# Substitutions at an antibody interface with a DjlA domain-containing protein

The target is a co-chaperone DjlA N-terminal domain-containing protein from Bacteroidales: MEELTHDAKIAVLRILNDIINADNIVKDIEVENMNEIARSFELADNYMDEVNNLVTLQALSIVRALSIDLKEKIAQMMGKMIVIDEDINYNEVKLYNAVCESCNIERDFNVEDYPGLTFSGPFVNPEDLMNII

The starting binder is an antibody Fv: VH: QVQLVQSGAEVKKPGASVKVSCKASGYTFTDYNINWVRQAPGQGLEWMGDIFPLIGFPQYDKKFQGRVTMTRDTSISTAYMELSRLRSDDTAVYYCARMTVQRGRDYRLDVWGQGTTVTVSS VL: DIQMTQSPSFLSASVGDRVTITCRASQGIRDYLAWYQQKPEKAPKRLIYAASNLVSGVPSRFSGSGSGTEFTLTISSLQPEDFATYYCQQYGHDPWTFGQGTKLEIK

Numbering is sequential along each chain, and residues without a heavy-chain or light-chain label belong to the target. The site combines a largely nonpolar helical patch (L57, L60, A98), charged helical residues (R64, D69, K71, E72, E101) and a loop from N104 to R107. All structures and binding effects described here are computed, and none has been measured.

## The charged contacts and the CDR3 loops

Round 1 combines heavy-chain Q to H at position 59, heavy-chain T to L at position 100 and light-chain R to Q at position 30. The original residues respectively rest against R64, graze E101 and form salt bridges with D69 and E72. Computed binding goes down, and the starting design is retained. The histidine hydrogen-bonds to R64, the leucine finds no steady partner, and the new glutamine hydrogen-bonds to D69. Losing the salt bridges is a plausible cost, although no substitution is isolated.

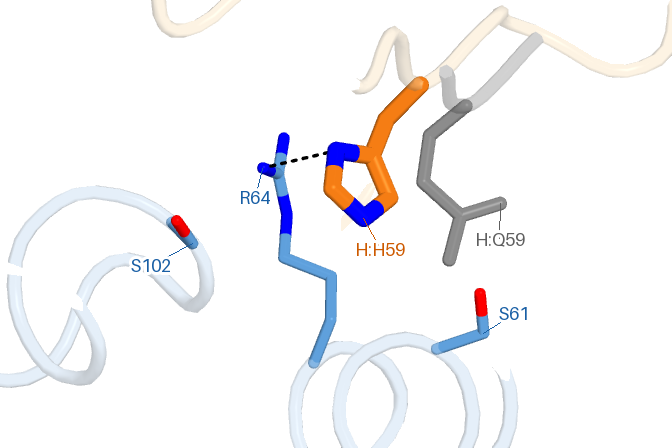
Heavy-chain Q to H at position 59 is shown near S61, R64 and S102, with the old side chain gray, the new one orange and target residues blue. Throughout, dashed lines are the polar contacts of just the one model drawn; some don't hold up in repeat predictions, and the text doesn't count them.

Round 2 substitutes heavy-chain D to K at position 31, a CDR-H1 residue that only brushes E101. The predicted effect is strongly negative, and the aspartate stays. No reliable complex emerges, which so slight an original contact does not explain.

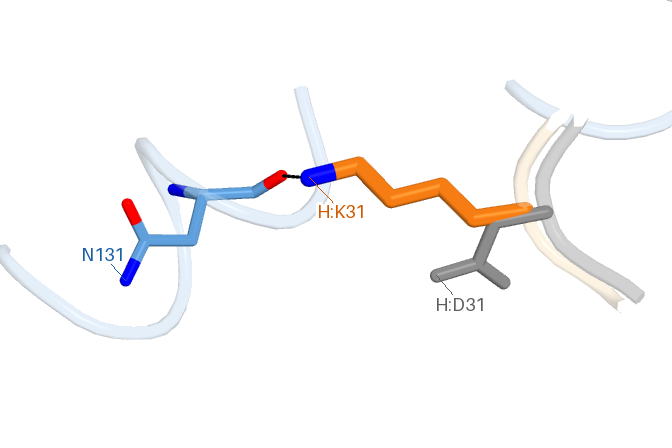
Heavy-chain D to K at position 31 is shown with N131.

Round 3 alters the heavy-chain CDR3: V to K at position 101, Q to Y at position 102 and R to D at position 103. The valine grazes E101 and R107, the glutamine hydrogen-bonds to E101, N104, I105 and R107, and the arginine contacts I133. The calculation strongly disfavors the set, which is discarded. The antibody can no longer be placed with confidence, perhaps because the glutamine's network is disrupted, though any of the substitutions could contribute.

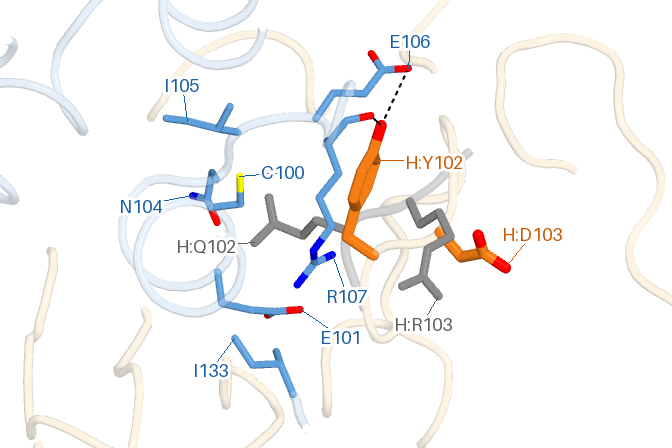
Heavy-chain Q to Y at position 102 and R to D at position 103 are shown with E101, N104 to R107 and I133.

Round 4 introduces light-chain Y to R at position 91, where the CDR-L3 tyrosine has no steady target contact. Computed binding goes up, making this the running best. The arginine only just reaches E106, so the gain may reflect longer-range attraction to that acidic side chain.

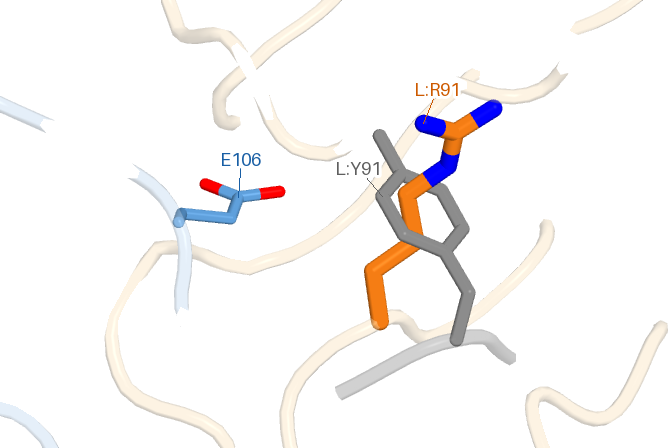
Light-chain Y to R at position 91 is shown with E106.

Round 5 joins heavy-chain V to T at position 101, heavy-chain Y to E at position 107 and light-chain H to N at position 93. In the running best, the valine lies against C100, E101 and N104 to E106, the tyrosine has no steady partner, and the histidine rests on I68. The predicted effect is positive, and all are carried forward. Threonine preserves the packing and adds hydrogen bonds to E101 and the R107 backbone, while the glutamate makes no steady contact and the asparagine skims S67 and I68. The added bonds may help, but credit belongs to the set.

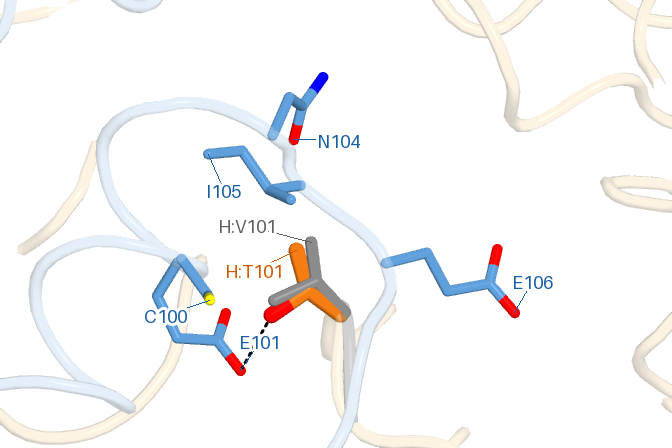
Heavy-chain V to T at position 101 is shown near C100, E101 and N104 to E106, with the old binder laid onto the new pose.

Round 6 pairs heavy-chain G to R at position 104 with heavy-chain L to G at position 109. Neither original residue steadily engages the target. Favored by the calculation, the pair enters the running best. The arginine grazes R107 and I133, and the binder shifts, bringing heavy-chain F57 against L60, S61 and S102 while heavy-chain T101 loses some contacts. The benefit may therefore come indirectly, from better seating on the helical patch.

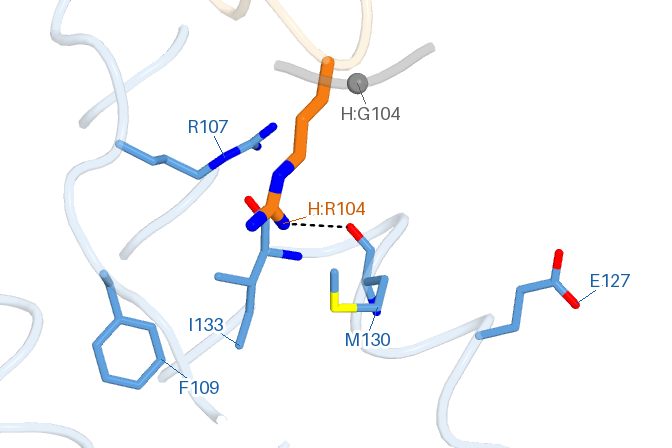
Heavy-chain G to R at position 104 is shown with R107, F109, E127, M130 and I133.

## CDR-H2 and the helical face

Round 7 makes heavy-chain D to L at position 50, where the aspartate forms a salt bridge with R64. Computed binding goes down, so the substitution is dropped. Leucine scarcely reaches R64 and cannot balance its charge, a loss that new polar contacts elsewhere apparently fail to repay.

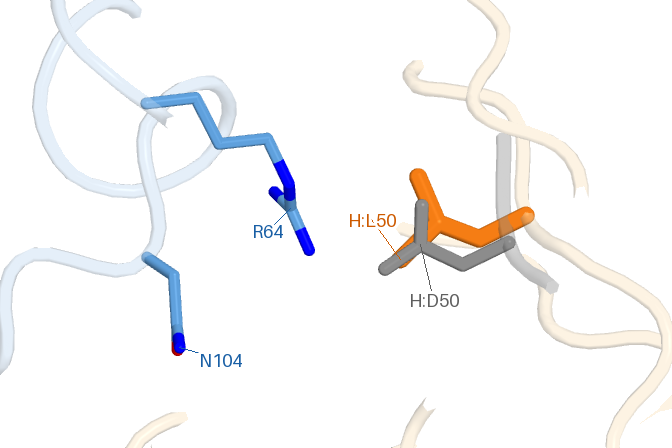
Heavy-chain D to L at position 50 is shown with R64 and N104.

In round 8, heavy-chain F to W at position 52 replaces a ring lying against A98, E101 and S102. The predicted effect is strongly negative, and phenylalanine remains. Tryptophan still meets A98 and S102 but loses E101, suggesting that the larger ring fits this surface poorly.

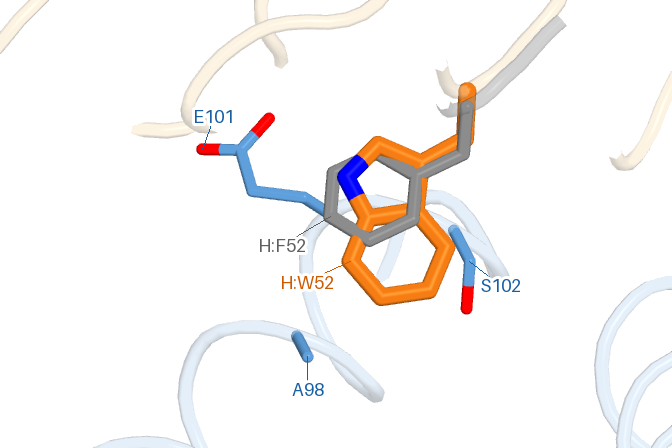
Heavy-chain F to W at position 52 is shown with A98, E101 and S102.

Round 9 brings heavy-chain P to T at position 58, where the proline has no lasting target contact. Computed binding goes up, and the substitution is kept. Threonine also lacks a target partner, but heavy-chain Y32 and heavy-chain T101 gain contacts with E101, and heavy-chain N33 with N104, as some CDR-H3 contacts lapse. Removing proline's backbone constraint may let the loops settle differently.

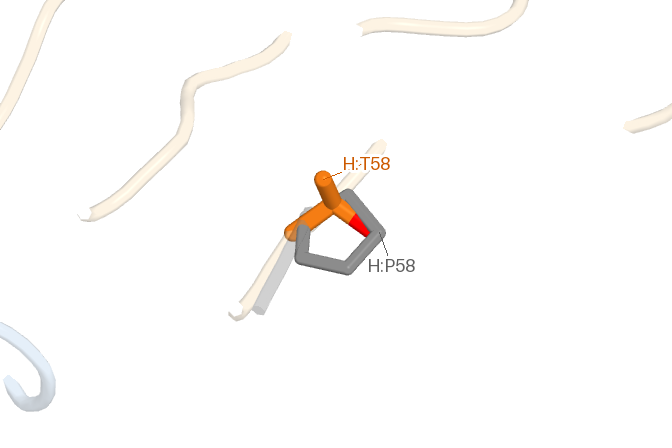
Heavy-chain P to T at position 58 is shown, with no target residue close enough to draw.

## The loops around target E101

Round 10 restores a starting residue through heavy-chain T to V at position 101. The threonine hydrogen-bonds to E101 and touches N104. Computed binding is essentially unchanged, and the running best keeps threonine. Valine lies against N104 to E106 while heavy-chain T100 bonds to E101, so the hydroxyl introduced in round 5 appears dispensable here.

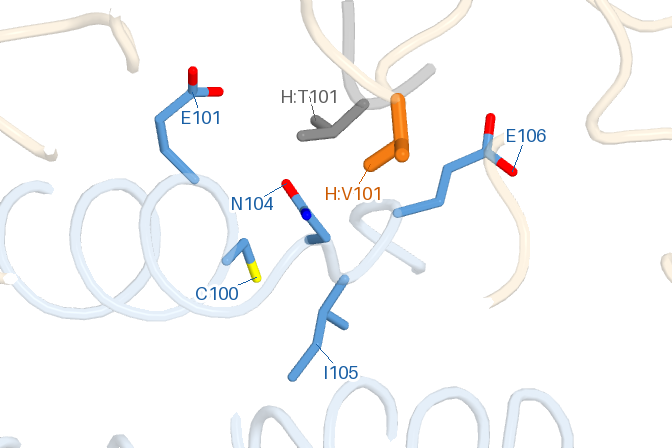
Heavy-chain T to V at position 101 is shown with C100, E101 and N104 to E106.

Round 11 tests heavy-chain N to Y at position 33, whose asparagine hydrogen-bonds to E101 and N104. It is strongly disfavored by the calculation and set aside. No dependable pose results, probably because a bulky ring cannot replace a small amide in this close polar contact.

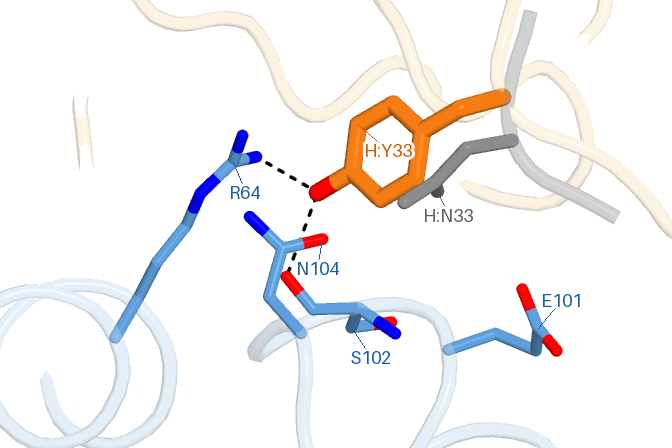
Heavy-chain N to Y at position 33 is shown with R64, E101, S102 and N104.

Round 12 combines heavy-chain F to Q at position 52 with light-chain N to D at position 93. The phenylalanine covers A98, E101 and S102, and the asparagine bonds to the I68 backbone. The predicted effect is about neutral, and neither is adopted. Glutamine retains A98 and S102, the aspartate has no steady partner, and CDR-H1 gains polar contacts with K94 and N97, which may compensate. Since glutamine also loses E101, tryptophan's predicted penalty more likely reflects bulk than that lost contact.

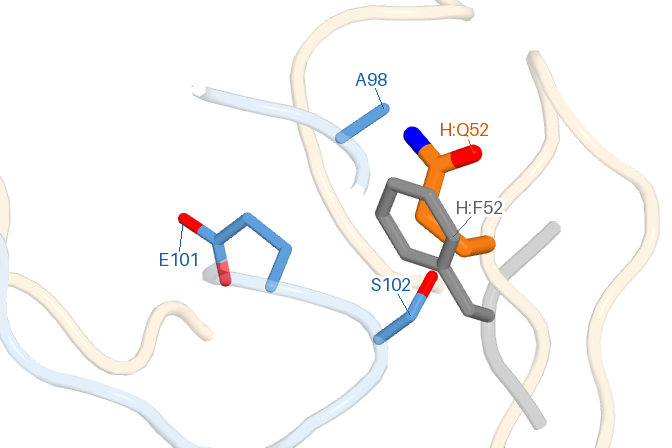
Heavy-chain F to Q at position 52 is shown with A98, E101 and S102.

Round 13 couples heavy-chain N to Y at position 33 with heavy-chain Q to W at position 102. The asparagine bonds to E101 and N104, and the glutamine now rests on E106. Computed binding goes down sharply, leaving the running best in place. The model again finds no credible arrangement. Tyrosine alone had that effect, so the tryptophan's contribution is unknown.

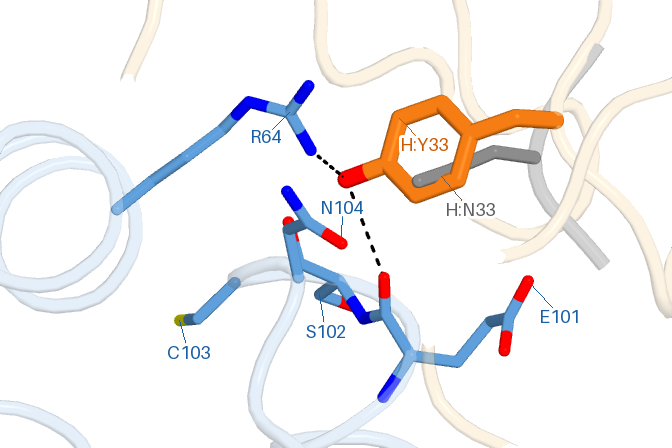
Heavy-chain N to Y at position 33 is shown with R64 and E101 to N104.

Round 14 makes heavy-chain Y to F at position 32 and heavy-chain I to F at position 55, replacing residues that touch E101 and L57 respectively. Computed binding holds about level, and the pair is not retained. Heavy-chain F55 reaches L60, L95, A98 and S102, but heavy-chain F32 only skims E101, and hydrogen bonds to E101 and E72 disappear elsewhere. Gains and losses may cancel.

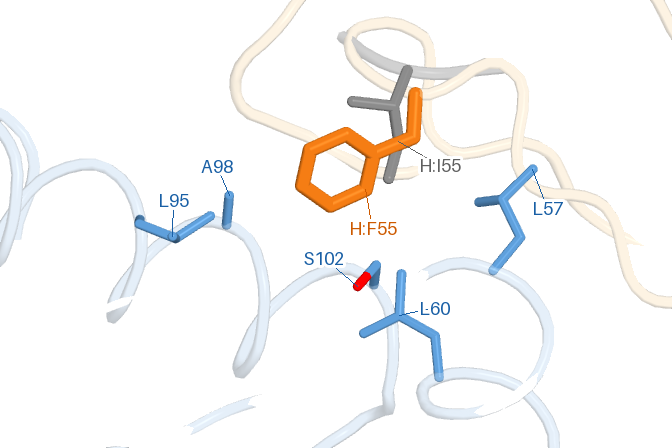
Heavy-chain I to F at position 55 is shown with L57, L60, L95, A98 and S102.

## The interface as a whole

The best design overall comes from round 9, with predicted binding far above that of the start: VH: QVQLVQSGAEVKKPGASVKVSCKASGYTFTDYNINWVRQAPGQGLEWMGDIFPLIGFTQYDKKFQGRVTMTRDTSISTAYMELSRLRSDDTAVYYCARMTTQRRRDERGDVWGQGTTVTVSS VL: DIQMTQSPSFLSASVGDRVTITCRASQGIRDYLAWYQQKPEKAPKRLIYAASNLVSGVPSRFSGSGSGTEFTLTISSLQPEDFATYYCQQRGNDPWTFGQGTKLEIK

It carries heavy-chain T58, T101, R104, E107 and G109, together with light-chain R91 and N93, and its interface is modelled with confidence.

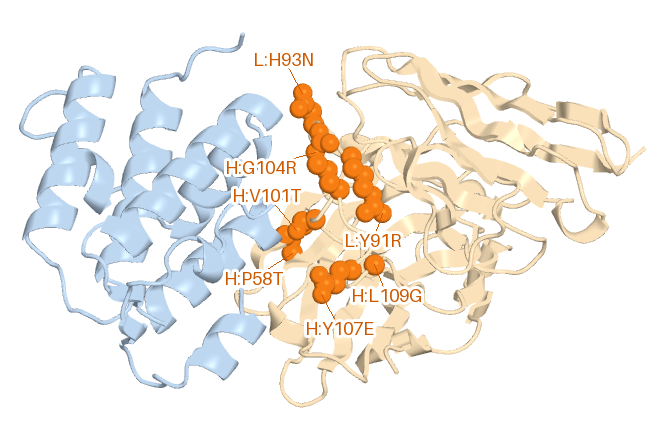
The final complex is shown with the target pale blue, the binder pale orange and side chains that differ from the start as orange spheres.

The predictions favor complementary charges: acidic heavy-chain D50 and light-chain D94 at R64, basic light-chain R91 near E106, and probably light-chain R30 at D69 and E72. On the helical patch, the favored design places nonpolar side chains at heavy-chain positions 52, 55 and 57, although glutamine is tolerated at 52 in one combination. Around E101 and N104, the predictions favor a small polar residue at heavy-chain position 33 and accept threonine or valine at heavy-chain position 101.

On the heavy chain, they argue against lysine at 31, tyrosine at 33, leucine at 50, tryptophan at 52, and the combination of lysine, tyrosine and aspartate at 101 to 103. Several predicted gains arise at positions with little direct contact, suggesting that the residues shaping the loops also matter against this target.